Student: The target is a Streptomyces protein containing the C-terminal domain of large ribosomal subunit protein bL12.

Target sequence: MEEPDFAVVLTGWAGDSRREVIGVLRAVTGLSAWRSALLLSAAPAPVVEEVPFETAVRAAASLRAAGAGADVVCGWCARTLPPDGRPLSPGPCASRHWSAADCRASRSRGAARQARAPERPSCEG

Starting nanobody, numbered sequentially: EVKLVESGGGLVQPGGSLRLSCAASGRGFRRYGWGWYRQTPGKQRDLVAGLDLVGEAYYGDSVKGRFTISRDNTKNTVYLQMNSLKPEDTAVYYCAAARHIVASMEDQDYWGQGTQVTVSS

Tutor: The structures and binding effects are predictions rather than measurements, so they may be mistaken.

Student: What happens with E56D and D107F in the binder?

Tutor: This variant ranks better and becomes the reference, the design to compare against and build on. In CDR2, E56 only grazes target R18, whereas the shorter D56 forms a salt bridge with it. In CDR3, D107 has no steady partner, but F107 lies against target L31, R35, L38 and L39, a largely hydrophobic patch that suits an aromatic ring. Binder M105 also gains contact with target V47, V48 and E49, while binder Y58 loses its hydrogen bond to R18. Neither substitution can take the credit alone.

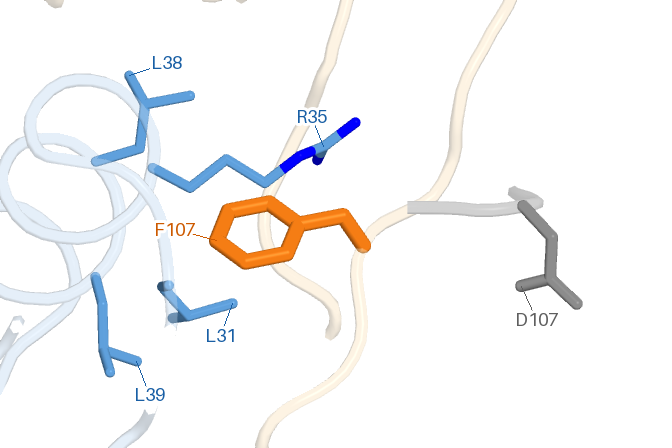
D107F beside target L31, R35, L38 and L39, with the old binder laid onto the new pose, the old side chain gray, the new one orange and target residues blue. Only one of the repeated predictions is pictured each time, with dashes for its possible hydrogen bonds; the text follows the consensus of the predictions, so the two can differ.

Student: What about G33V in CDR1?

Tutor: It ranks far worse. Binder G33 sits just within reach of target W34 and L38, and with valine there is no reliable model of the complex. A branched side chain may not fit so close to the target helix.

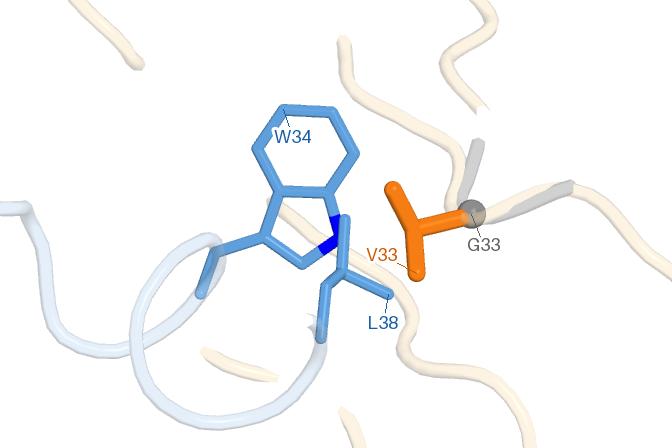
G33V near target W34 and L38, with the variant laid onto the earlier pose.

Student: And H100I in CDR3?

Tutor: The ranking hardly moves, so the reference keeps histidine. H100 touches target L39 and A42, while isoleucine retains only L39. Binder M105 also loses target V48, and binder F107 loses L39. Greater hydrophobicity alone apparently brings no benefit here.

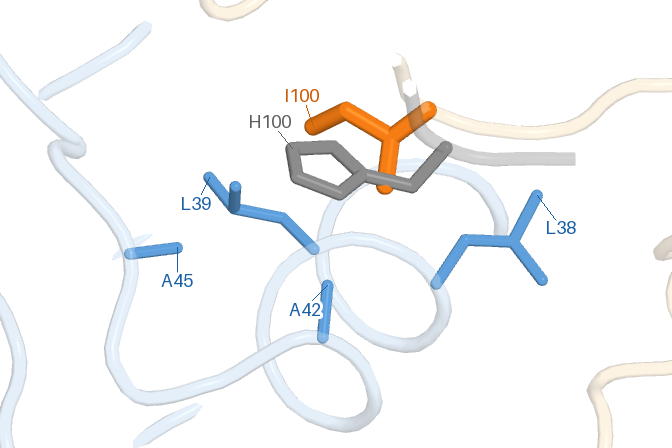
H100I with target L38, L39, A42 and A45.

Student: How do G50L and S104F fare together?

Tutor: They come out far behind in the prediction. Binder G50 in CDR2 lightly touches target W34, and binder S104 in CDR3 skims target L39 and P46. The variant cannot be placed with confidence. Either larger side chain could crowd the interface.

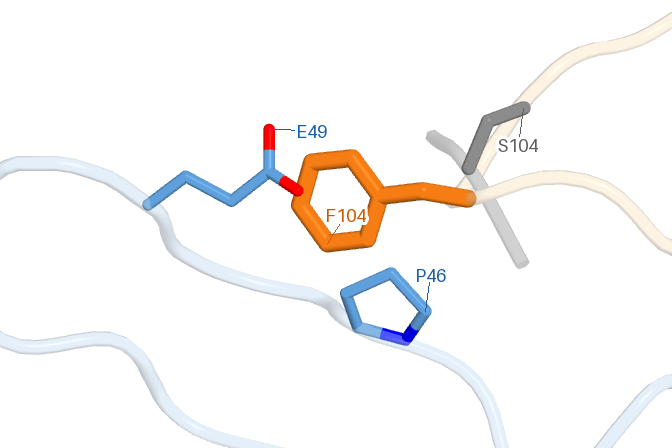
S104F near target P46 and E49, with the variant superimposed on the earlier pose.

Student: What do L51Q and F107Q do?

Tutor: This variant is predicted to bind much more weakly. In the reference, the backbone of binder L51 hydrogen-bonds to target W34, and F107 covers the target's leucine-rich patch. No dependable pose emerges with the glutamines. A polar amide is plausibly a poor replacement for that ring, but L51Q could also disturb CDR2.

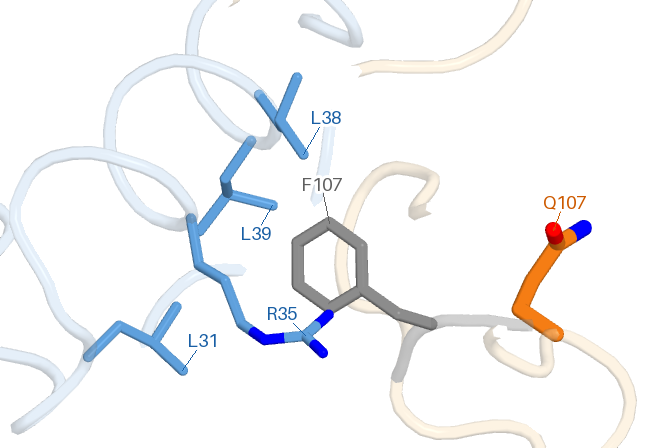
F107Q with target L31, R35, L38 and L39, the variant overlaid on the earlier pose.

Student: What is the effect of M105G?

Tutor: It ranks higher and is carried forward. Binder M105 in CDR3 rests along target P46, V47, V48 and E49, whereas glycine only brushes E49. Binder V102 gains target A45, and F107 loses target L39. The contacts do not readily explain the gain, though glycine might let the loop settle more comfortably.

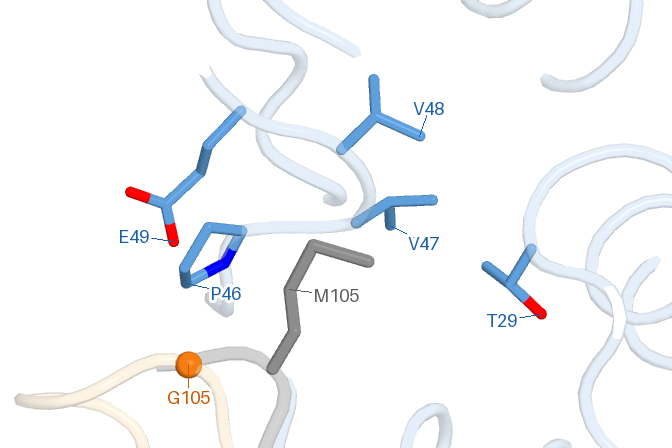
M105G with target T29, P46, V47, V48 and E49.

Student: Suppose G50L is paired with V54E?

Tutor: That ranks far lower. Both CDR2 positions go from marginal to closer contact: L50 meets target W34, and E54 meets target W13 and R18. However, W34 loses its packing against binder L47 and its hydrogen bond to the L51 backbone, and binder L53 loses target L38. Both variants containing G50L do badly, suggesting that leucine intrudes on the tryptophan's space, although neither isolates it.

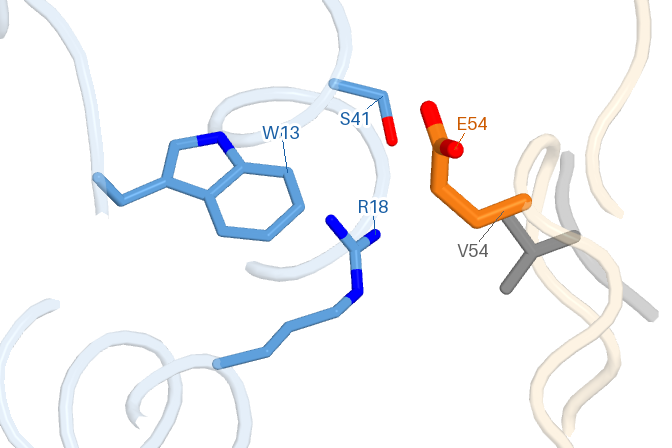
V54E with target W13, R18 and S41.

Student: And V54W with Y58M?

Tutor: The pair ranks far worse. Where binder V54 only grazes target R18, tryptophan reaches target W13, R18, L40 and S41. Binder M58 keeps the tyrosine's partners, target A33, W34 and A37, while L53 again loses target L38. Bulk at 54 may displace its neighbour, or methionine may fit the helix less well than a flat ring.

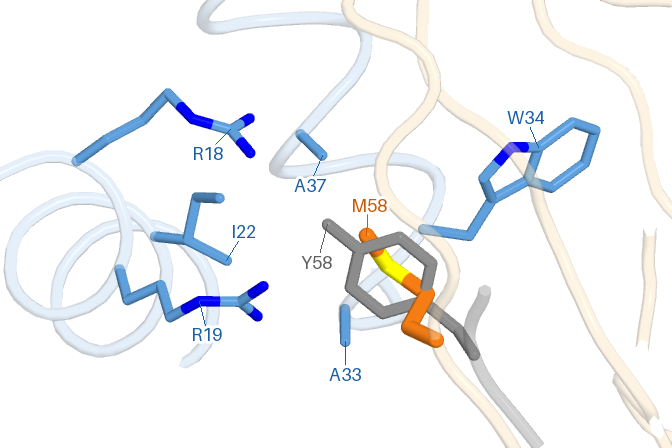
Y58M with target R18, R19, I22, A33, W34 and A37.

Student: How does H100F compare?

Tutor: It is predicted to bind much more tightly and becomes the reference. Phenylalanine keeps the histidine's contacts with target L39 and A42 and adds A45 and P46 on the nearby strand. Since isoleucine makes little difference here, the likely advantage is a broad, nonpolar ring that spans helix and strand.

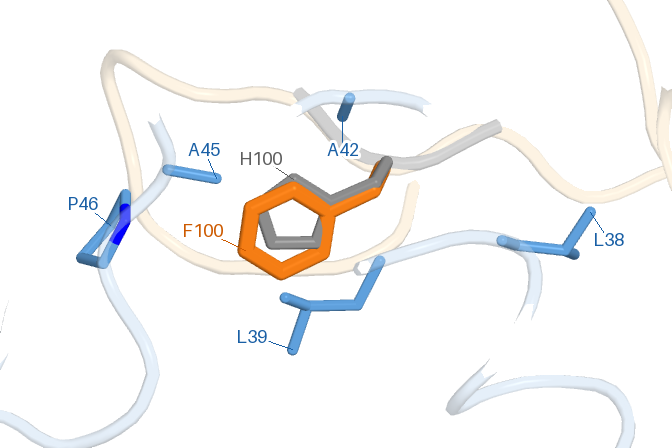
H100F with target L38, L39, A42, A45 and P46.

Student: What about W34P, at the binder's own W34?

Tutor: It ranks about the same and is not kept. This CDR1 position makes only glancing contact with target W34 as either tryptophan or proline, so its large side chain seems to contribute little to the interface.

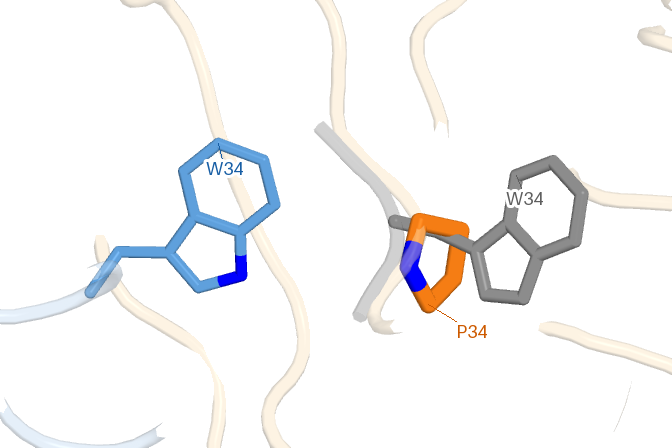
Binder W34P beside target W34.

Student: What comes of G35A with L51I?

Tutor: The variant comes out level, and the reference stands. Binder A35 rests against target W34, which glycine scarcely reaches, and I51 preserves the backbone hydrogen bond to it. Binder W34 gains a backbone hydrogen bond to that same tryptophan, but framework Y37 loses its hydrogen bond to target R35. The gains and the loss may cancel.

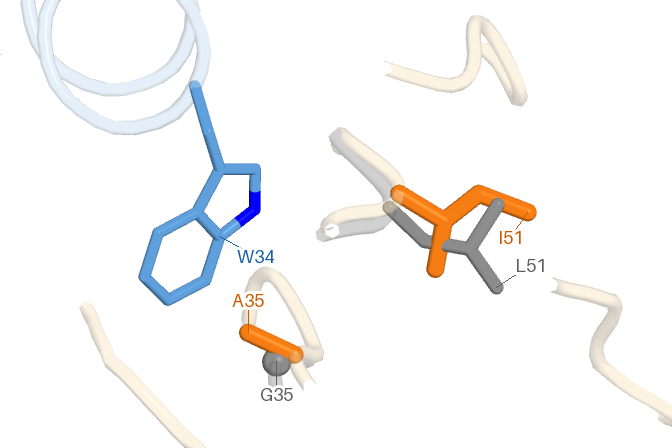
L51I and G35A around target W34.

Student: And L51I alone?

Tutor: Again the ranking is essentially unchanged, so leucine stays. Both residues bond to target W34 through the backbone, which probably explains why a similar hydrophobic side chain serves equally well. It also suggests that G35A is roughly neutral.

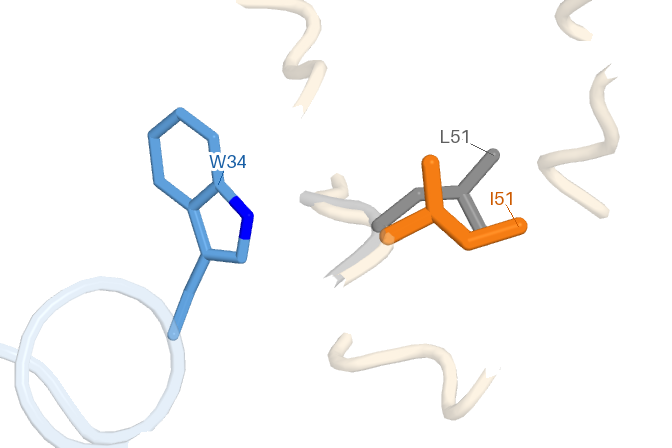
L51I beside target W34.

Student: Where does F100M land?

Tutor: It ranks lower than the reference. Methionine holds target L39 and A42 but gives up A45 and P46, leaving the same partners histidine has. This supports the inference that binder position 100 benefits from phenylalanine's shape as well as its hydrophobicity.

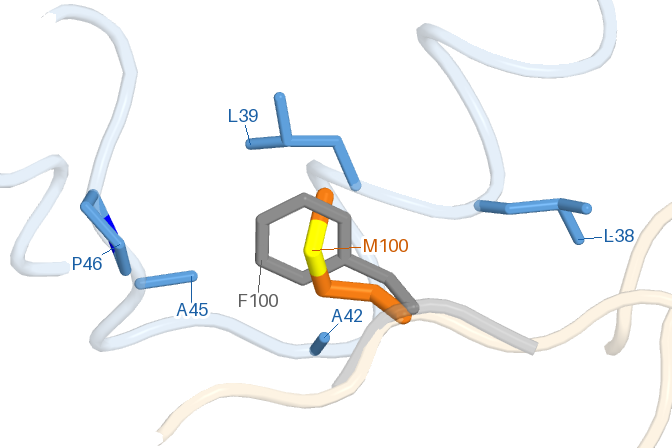
F100M with target L38, L39, A42, A45 and P46.

Student: What does V102F do?

Tutor: It falls far behind in the prediction. Binder V102 sits against target A42 and A45, while phenylalanine leaves A42 and lies over P44, A45 and P46. The contacts alone do not account for so large a drop. Perhaps the ring competes for space with binder F100, which already covers that strand.

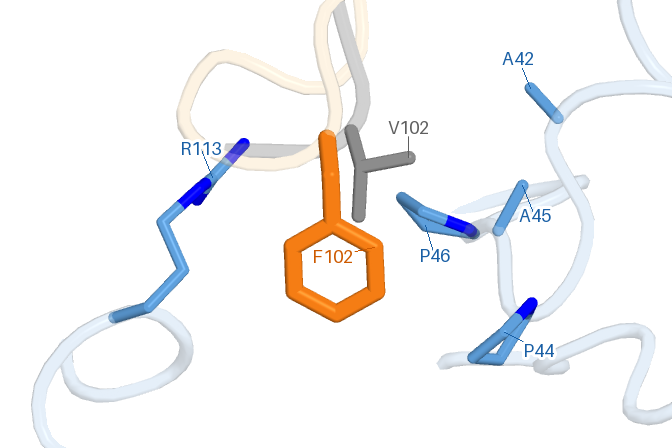
V102F with target A42, P44, A45, P46 and R113.

Student: How about F107W?

Tutor: Predicted binding is about equal, and phenylalanine remains. Tryptophan keeps target L31, R35 and L38 and adds L39, while binder F100 loses target P46. The patch appears to accept either aromatic residue, with no net reward for the larger one.

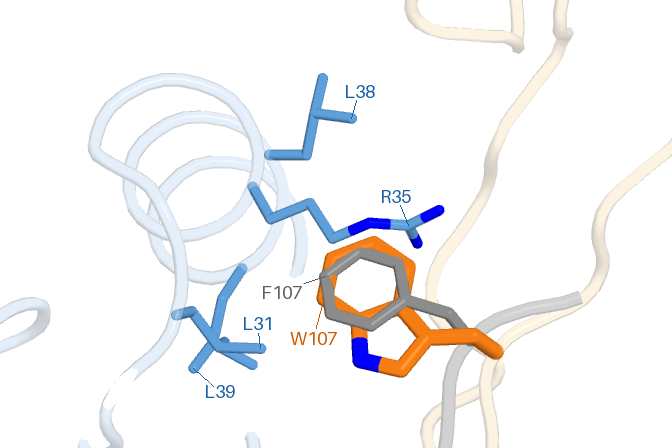
F107W with target L31, R35, L38 and L39.

Student: And G50S?

Tutor: It ranks alongside the reference and is not adopted. Serine makes closer contact with target W34 than glycine does, but binder Y37 loses its hydrogen bond to target R35, and binder Y58 loses target A37. There seems to be room for a small side chain here, though probably not for leucine.

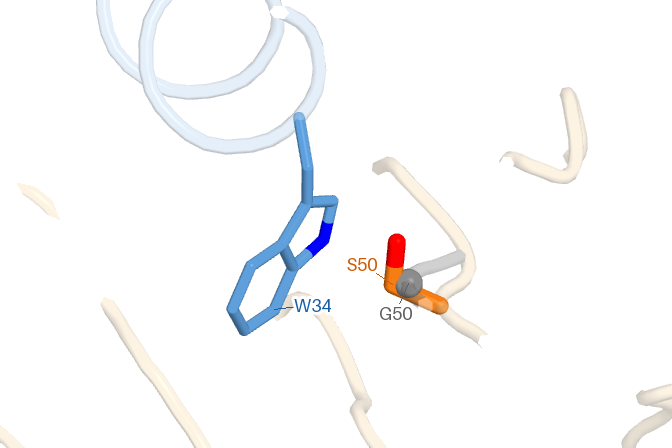
G50S beside target W34.

Student: Which design ranks highest overall?

Tutor: The one carrying E56D, H100F, M105G and D107F. It ranks far better than the start, and its interface is modelled with confidence.

Its sequence is: EVKLVESGGGLVQPGGSLRLSCAASGRGFRRYGWGWYRQTPGKQRDLVAGLDLVGDAYYGDSVKGRFTISRDNTKNTVYLQMNSLKPEDTAVYYCAAARFIVASGEFQDYWGQGTQVTVSS

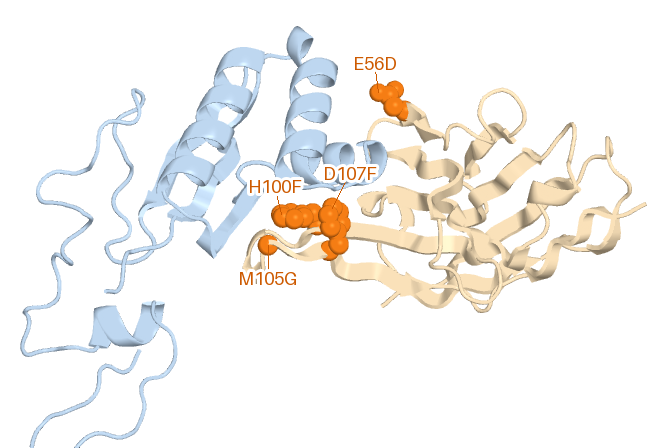
The whole final complex, with the target pale blue, the binder pale orange and side chains that differ from the start as orange spheres.

Student: So what does this target want from a binder?

Tutor: The predictions favor a snug enclosure for target W34, built from binder framework residues Y37 and L47, with Y58, A98 and the backbone at 51, where leucine or isoleucine serves. Acidic residues pair with the target's arginines, binder D52 with R18 and D109 with R35, and binder L53 covers target L38 and S41.

In CDR3, they favor phenylalanine at 100 to span helix and strand, compact valine at 102, glycine over methionine at 105, and an aromatic ring at 107 against the leucine-rich patch.

They argue for keeping glycine at binder position 33 and avoiding phenylalanine at 102. Leucine at 50, glutamine at 51 or 107, glutamate or tryptophan at 54, methionine at 58 and phenylalanine at 104 are also suspect, though that evidence comes only from paired substitutions. Added bulk seems to help only where it leaves the fit around target W34 and its helix undisturbed.